Mutating a nanobody against a Streptomyces tetratricopeptide repeat protein

The target, a Streptomyces tetratricopeptide repeat protein or possibly one domain of it: MFGASAVETLESCAGLSPVLAWVLDRKDEAVALVGRAVEGRTALLGPTHPSTLIARTYLLEFTAGPGTHPDAGAALVADCRGEVGPGHPITLDAELNHGFALVTAGRQPRALPLVRNVVSGSEHTYGIEHPKTLAARSLLSRVLGELGRFQEAAEQAELVADARTRVLGAGHPWTQWSLDRLAERQRDVDGGRNTGAEVQGETP

The starting binder, a nanobody (VHH): DVQLVESGGGLVQPGGSLRLSCAASESIFKRYAMAWYRQGPGEQRELVAVIFKSGGGTYADSVKGRFTISRDNAKNMVYLLMSNLRPEDTAVYYCNRLEGSPWGQGTQVTVSS

Predicted complex (target, then binder):
């Protein structure tokens, strides 16, 4: 069905899908576009070819939600690790999206070790201030907070706010968003001390 | 046992300088990013500057380039060095953790020609 120029076309279609989903708010079209890319690349290149893995990663991103099966990304992550190895950008993207899918499915205890590994791998591959590292660290802060680990969540949120202040400046929308998350996490620390944390401290 | 003690305010002429100090309990200082806020007469309290545990910080646009926030982790102190002061900087200045409570008494800064 597709030749060599079809592979380039499938690459371009997959690259358009994040724009459709997040910039233009046309998520159904993005899902259809990347779905076709997954099918075409699987047929031409196989299910674990790097170009196919990239398309499968976008598909996971766009279809993840509260009803998503907790293991929806597991096969993808295993395939990425096997094909291009741990720490590779393709693998890190798939692992982050799988972590997000676990969080939206209400599986924070399973998400935590995965997201910690993504943060560590991203620091090594991209550096501590890279946008992808900071995105992973922000998800780690969310996971920790949803698990009731409020001080740890606040520490991660502070690292993100600090780095975005240095890289993007104080006025940047993402820096402001990060300061809001830090304030929220710090209120959680206060709330935990006033409502729940002292009850657990009553037992040895 | 949140304790925050602000000091260093006073009356200054436009273009003058002041250095505000904030003593915080060790438990506050260890756990939180710290901030300076200010509240003018009849106004809502507004964020002036934030300082992270790392020593990095951020500033409101109205004070950027004129104010410097710093912290001394060994002494549990936060400082606000205010330069080139303007009448609109007149306010009670408060130190706190980011969006925290309770508030201290604050320290009055008055910039008058």
């Amino acid at each position: 069905m597709f030749g060599a120029s079809a592979v380039e076309t499938l690459e371009s279609c997959a690259g358009l899908s994040p724009v459709l989903a997040w910039v233009l708010d046309r998520k159904d079209e993005a899902v259809a576009l990347v779905g076709r890319a997954v099918e075409g690349r699987t047929a031409l290149l196989g299910p674990t070819h790097p170009s196919t893995l990239i398309a499968r990663t976008y598909l996971l991103e766009f279809t993840a939600g509260p009803g998503t099966h907790p293991d929806a990304g597991a096969a993808l992550v295993a395939d990425c690790r096997g094909e291009v190895g741990p720490g590779h950008p393709i693998t890190l993207d798939a692992e982050l999206n799988h972590g997000f899918a676990l969080v939206t499915a209400g599986r924070q205890p399973r998400a935590l070790p995965l997201v910690r590994n993504v943060v560590s791998g991203s620091e090594h591959t991209y550096g501590i201030e890279h946008p992808k590292t900071l995105a992973a660290r922000s998800l780690l802060s969310r996971v920790l907070g949803e698990l009731g680990r409020f001080q740890e969540a606040a520490e991660q949120a502070e690292l993100v706010a600090d780095a975005r202040t240095r890289v993007l400046g104080a006025g940047h929308p993402w820096t402001q968003w990060s300061l809001d998350r830090l304030a929220e996490r710090q209120r959680d620390v206060d709330g935990g001390r006033n409502t729940g944390a002292e009850v657990q401290g009553e037992t040895p | 046992d949140v304790q925050l003690v602000e000091s260093g305010g006073g009356l200054v002429q436009p273009g003058g300088s002041l250095r505000l100090s904030c003593a915080a309990s060790e438990s506050i200082f260890k756990r939180y990013a710290m901030a300076w806020y200010r509240q003018g007469p009849g106004e809502q309290r507004e964020l002036v500057a934030v300082i992270f545990k790392s020593g990095g910080g951020t500033y409101a646009d109205s004070v950027k380039g004129r104010f410097t926030i710093s912290r001394d982790n060994a002494k549990n102190m936060v400082y606000l060095l205010m330069s080139n002061l303007r009448p609109e900087d007149t306010a009670v200045y408060y130190c706190n953790r980011l969006e925290g409570s309770p508030w201290g008494q604050g320290t009055q800064v008055t910039v008058s020609s």

The site is a mostly helical surface, spanning roughly Q151 to T165 and L179 to D190 of the target. It mixes acidic side chains (E158, D162, D190) with nonpolar ones (A161, L179, L182, A183, V189), and all three of the nanobody's CDR loops reach it. Residues are numbered sequentially along each chain, without an antibody numbering scheme.

All structures and binding effects here are inferred by computation, and none has been observed. Each round mutates the incumbent, the best design so far, and is judged against it.

1. Problem: What does F52→L, in the binder's CDR2, do to the starting design? Solution: It is predicted to weaken binding greatly. F52 lies against target residues E158, A161, D162, L179 and L182, bridging both stretches of the site. With leucine, the model finds no reliable placement for the nanobody. Leucine is still hydrophobic, so the loss probably reflects the ring's size and flat shape. The starting design remains the incumbent.

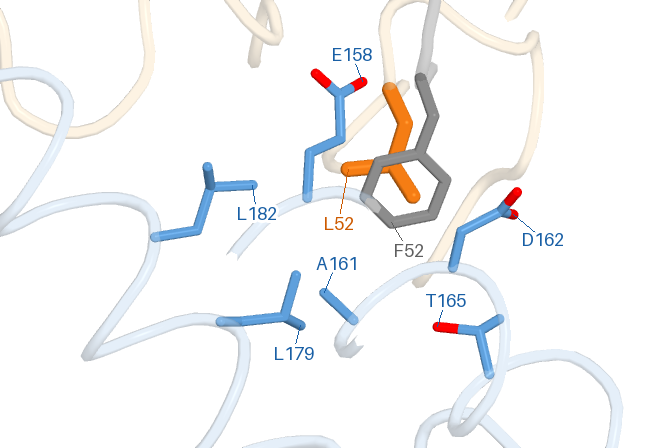
F52→L beside target E158, A161, D162, T165, L179 and L182, with the old side chain gray, the new one orange and target residues blue. In every panel, a dashed line is a polar contact in that particular model; the text follows the consensus of the predictions, so the two can differ.

2. Problem: How does R31→Y/Y32→K/F52→Y, spanning CDR1 and CDR2, fare? Solution: The predicted effect is strongly negative, and the set is dropped. Binder R31 touches target Q151 and hydrogen-bonds to it through backbone, though it also sits near the like-charged R193. Binder Y32 rests on target Q186 and V189 and hydrogen-bonds to D190. These side chains change along with the central F52, and the variant has no dependable bound arrangement, so blame cannot be divided.

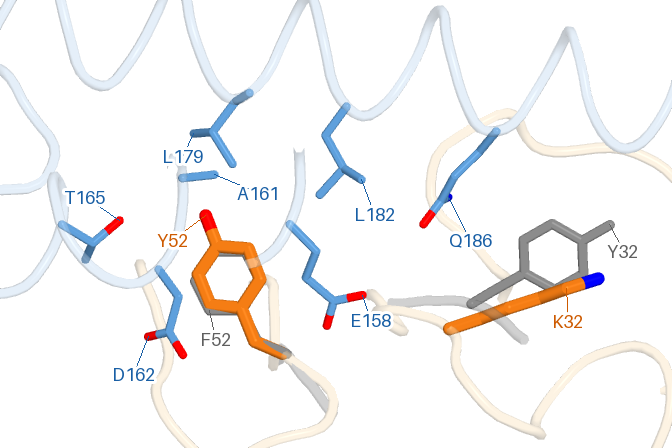
F52→Y and Y32→K, overlaid on the earlier design's pose, with target E158, D162, L179, L182 and Q186 among the residues drawn.

3. Problem: What follows from Y32→E/G57→S/L98→V, one mutation in each CDR? Solution: The combination is computed to be highly unfavorable and is discarded. In the incumbent, binder G57 only grazes target T165, while L98 sits on L182 and A183. The variant cannot be placed with confidence. Glutamate at 32 might repel target D190, and valine might be too short for the nonpolar patch, but neither idea is tested separately.

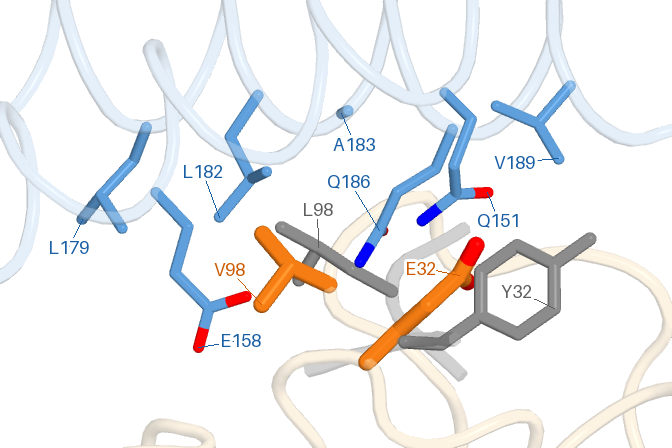
Y32→E and L98→V near target L179, L182, A183, Q186 and V189.

4. Problem: What happens with S54→A in CDR2? Solution: The mutation is predicted to be deleterious, so serine stays. Binder S54 hydrogen-bonds to target D162, whereas alanine merely brushes D162 and E158. The two side chains differ only by a hydroxyl, which suggests that a small donor beside this carboxylate is worth having.

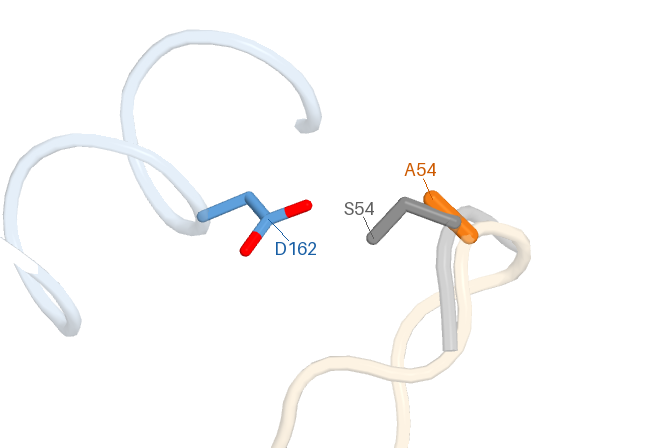
S54→A beside target D162.

5. Problem: How does the neighboring K53→M compare with the incumbent? Solution: It is computed to be very unfavorable and is not kept. Binder K53 lies along target E158, with both a salt bridge and a backbone hydrogen bond to it. Methionine offers similar length without the charge, and no trustworthy pose emerges. A positive charge seems to matter on this acidic part of the target.

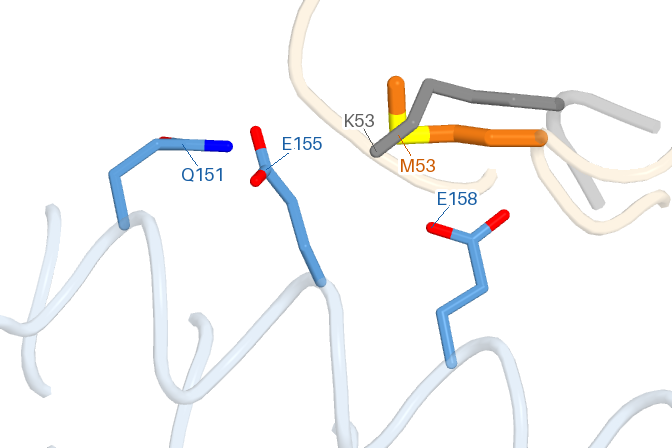
K53→M, overlaid on the earlier design's pose, with target Q151, E155 and E158.

6. Problem: What does L98→F do in CDR3? Solution: It is predicted to strengthen binding, and this variant becomes the incumbent. Leucine covers target L182 and A183. Phenylalanine keeps both, extends to L179 and adds a backbone hydrogen bond to Q186. The larger ring probably covers this nonpolar patch more fully.

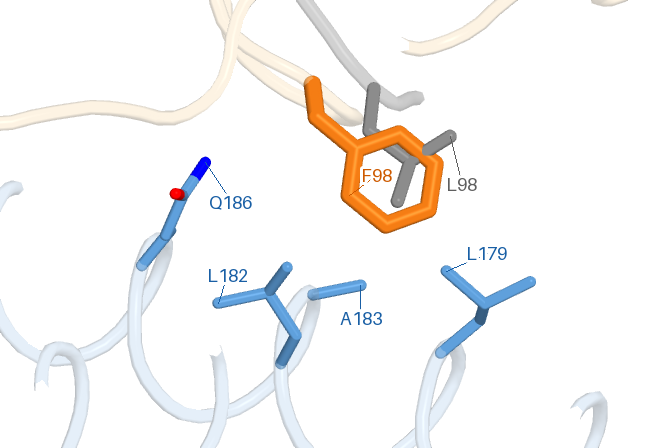
L98→F with target L179, L182, A183 and Q186.

7. Problem: With F98 in place, what is the effect of F52→Y alone? Solution: The predicted effect is sharply negative, and F52 is retained. Tyrosine preserves the ring that lies among target A161, L179 and L182, yet the model no longer settles on a pose. The extra hydroxyl may lack room, or may be buried without a partner. This mutation could by itself account for round 2, although that does not clear its companions.

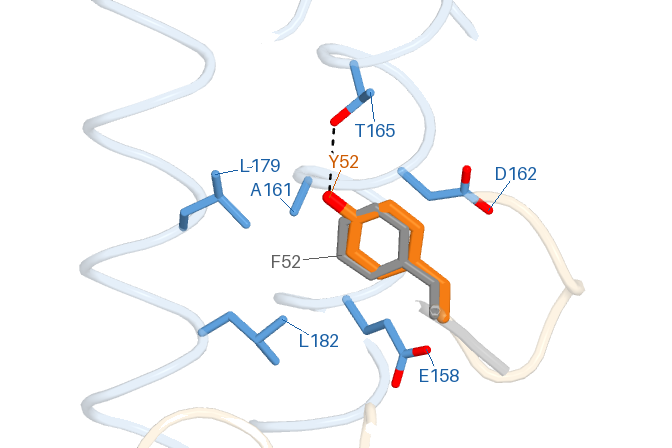
F52→Y with target E158, A161, D162, T165, L179 and L182.

8. Problem: How does E99→N, in CDR3, turn out? Solution: It is computed to be favorable and joins F98 in the incumbent. The starting design has a salt bridge from binder E99 to target R187, but with F98 present the glutamate only rests on A183. Asparagine does the same, so the contacts do not explain the gain. Perhaps a neutral amide costs less to bury than an unpaired charge.

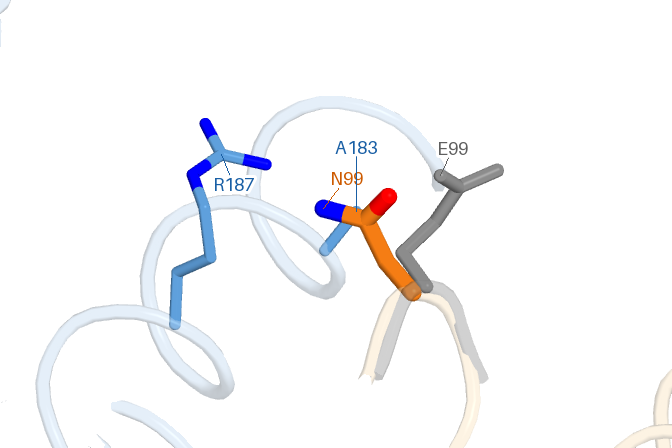
E99→N near target A183 and R187.

9. Problem: What comes of F52→D? Solution: It is predicted to be severely deleterious, leaving the incumbent unchanged. The ring's contacts give way to an unresolved binding arrangement. Aspartate would remove most of the nonpolar surface facing target L179 and L182 and bring a negative charge near E158 and D162, and both changes plausibly hurt.

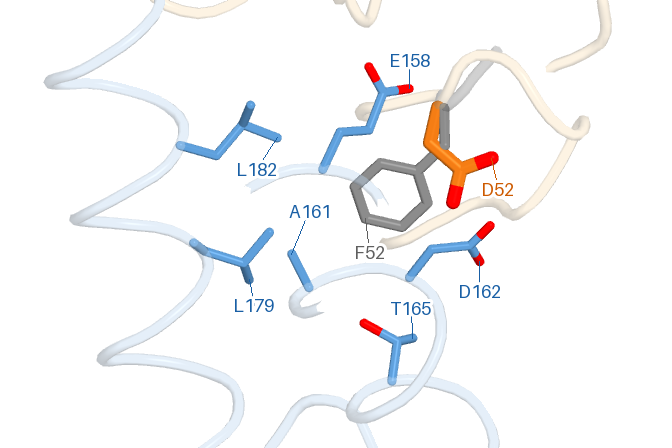
F52→D, overlaid on the earlier design's pose, with target E158, A161, D162, T165, L179 and L182.

10. Problem: And F52→I? Solution: Isoleucine is predicted to weaken binding greatly and is set aside. Again the model cannot place the nanobody reliably. Leucine, isoleucine, tyrosine and aspartate all fare much worse, which suggests that the surface around target A161, L179 and L182 selects for a flat, wholly nonpolar ring.

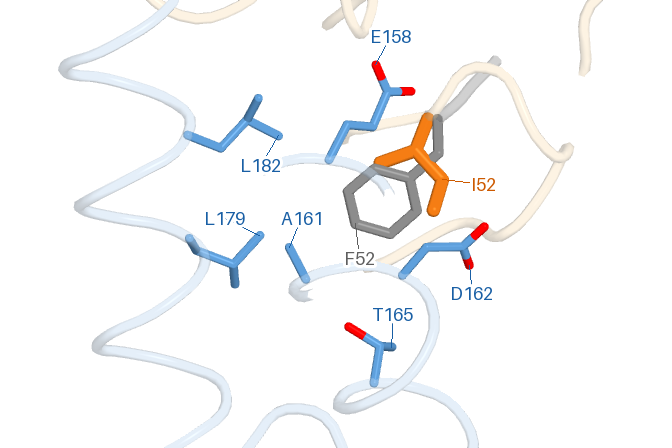
F52→I, overlaid on the earlier design's pose, with target E158, A161, D162, T165, L179 and L182.

11. Problem: What does S101→I contribute in CDR3? Solution: It is predicted to be neutral, so the incumbent keeps serine. Either side chain makes only glancing contact with target D190. Binder N99 gains a hydrogen bond to the backbone of target A183, without a clear benefit. In this pose, position 101 appears too peripheral to matter much.

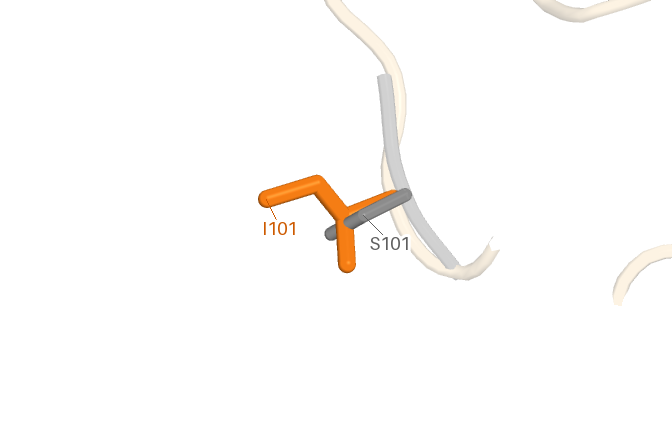
S101→I, with no target residue near enough to be drawn.

12. Problem: How does Y32→M, in CDR1, fare? Solution: The mutation is computed to be unfavorable and is not carried forward. Methionine keeps tyrosine's contacts with target Q186 and V189 but loses D190, including the hydrogen bond. Elsewhere, binder T58 reaches target A170, while binder K53 loses its salt bridge to E158. The lost polar interactions probably outweigh the small gain in packing.

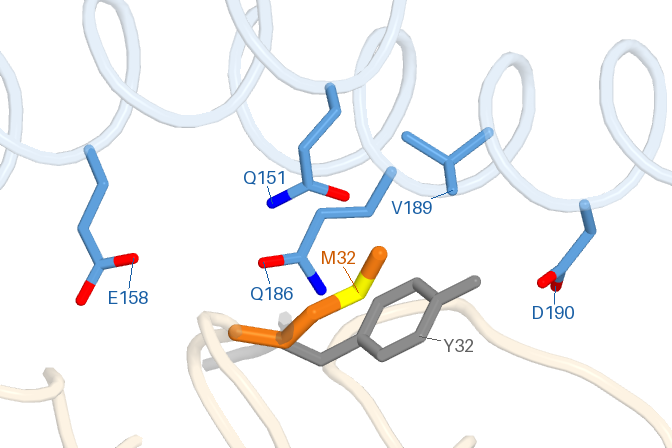
Y32→M with target Q151, E158, Q186, V189 and D190.

13. Problem: What is the result of N99→R? Solution: The predicted effect is negative, and asparagine stays. Arginine keeps the contact with target A183 and even adds a salt bridge to D180, so the contacts alone do not explain the loss. With target D180 and R187 both nearby, either charge at 99 may meet a repelling neighbor. That would fit asparagine outperforming both glutamate and arginine.

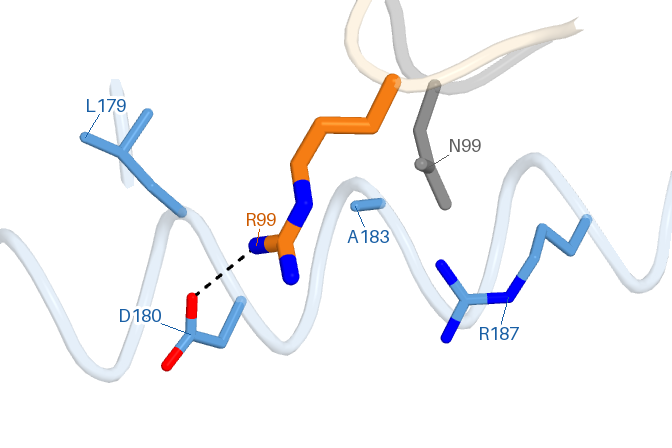
N99→R with target L179, D180, A183 and R187.

14. Problem: What does K30→R/Y32→L/S101→I, across CDR1 and CDR3, do? Solution: It is predicted to strengthen binding greatly, and all three mutations enter the incumbent. Binder K30 has no lasting target contact, but R30 lies against Q151 and V189 and hydrogen-bonds to Q151 through side chain and backbone, while binder R31 lets go of Q151. L32 gives up tyrosine's contacts with target V189 and D190, keeps Q186, and reaches Q151, A154 and E155. I101 now sits against target R187 and D190, with a backbone hydrogen bond to D190. Binder A33 gains a backbone hydrogen bond to target E158, and F52 and T58 reach T165 and A170 respectively, though K53 loses its packing against E158. The interface appears to have resettled as a whole. S101→I is predicted to be neutral alone and the other two are never isolated, so the credit belongs to the set.

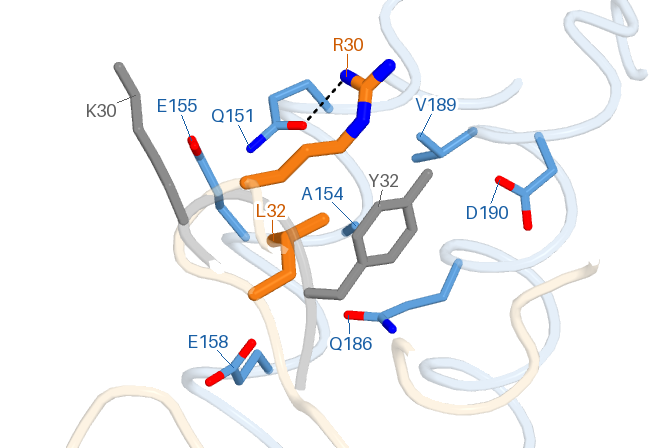
Y32→L and K30→R with target Q151, A154, E155, E158, Q186, V189 and D190.

15. Problem: What is the effect of G57→R in CDR2? Solution: It is predicted to be deleterious, so glycine is kept. Arginine, like glycine, scarcely meets target T165. Binder F52 loses T165, T58 loses A170, and F98 loses its backbone hydrogen bond to Q186. New packing of F98 against L179 and Q186, and a hydrogen bond from binder R97 to Q186, do not compensate. The bulky side chain may shift CDR2 while offering little itself.

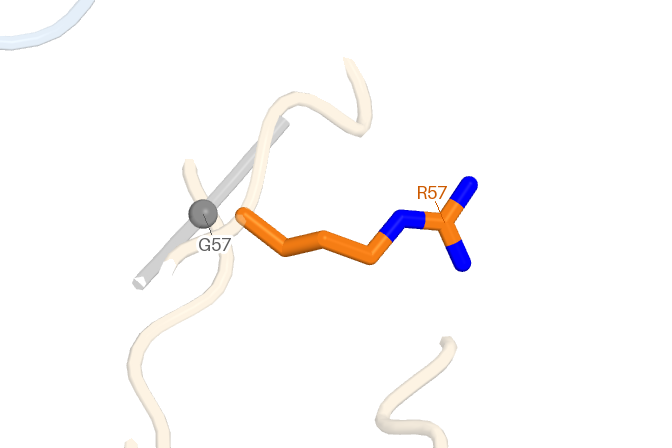
G57→R, with no target residue within drawing range.

The best design is the one from round 14, carrying K30→R/Y32→L/L98→F/E99→N/S101→I. It is predicted to bind far better than the start, and its interface is modelled with confidence.

Its sequence: DVQLVESGGGLVQPGGSLRLSCAASESIFRRLAMAWYRQGPGEQRELVAVIFKSGGGTYADSVKGRFTISRDNAKNMVYLLMSNLRPEDTAVYYCNRFNGIPWGQGTQVTVSS

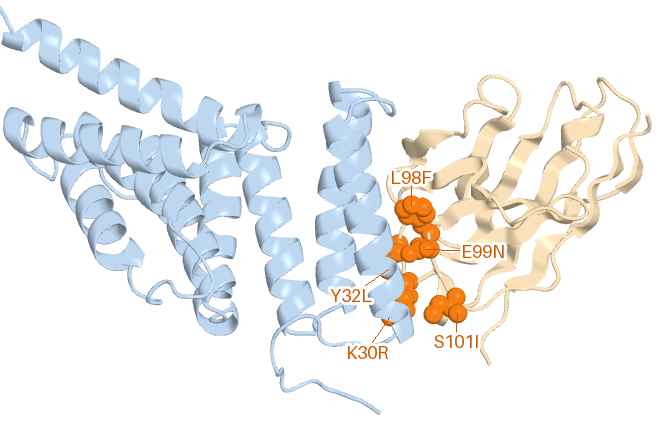
The whole final complex, with the target pale blue, the binder pale orange and the side chains that differ from the start as orange spheres.

For this target, the predictions favor phenylalanine at binder positions 52 and 98, covering the nonpolar surface formed by target A161, L179, L182 and A183. Beside it, they favor lysine at 53 near target E158 and a serine hydroxyl at 54 for D162. Position 99 does best with a neutral amide, which in the final model hydrogen-bonds to target A183 and R187. Binder R97, never varied, supplies a salt bridge to target D190. R30, L32 and I101 are favored as a group, engaging the target from Q151 at one edge to D190 at the other.

The predictions argue against replacing F52, even with tyrosine, and against removing the charge at 53 or the hydroxyl at 54. They also disfavor methionine in place of Y32, arginine in place of G57, and a charged side chain at 99, even one that forms a salt bridge.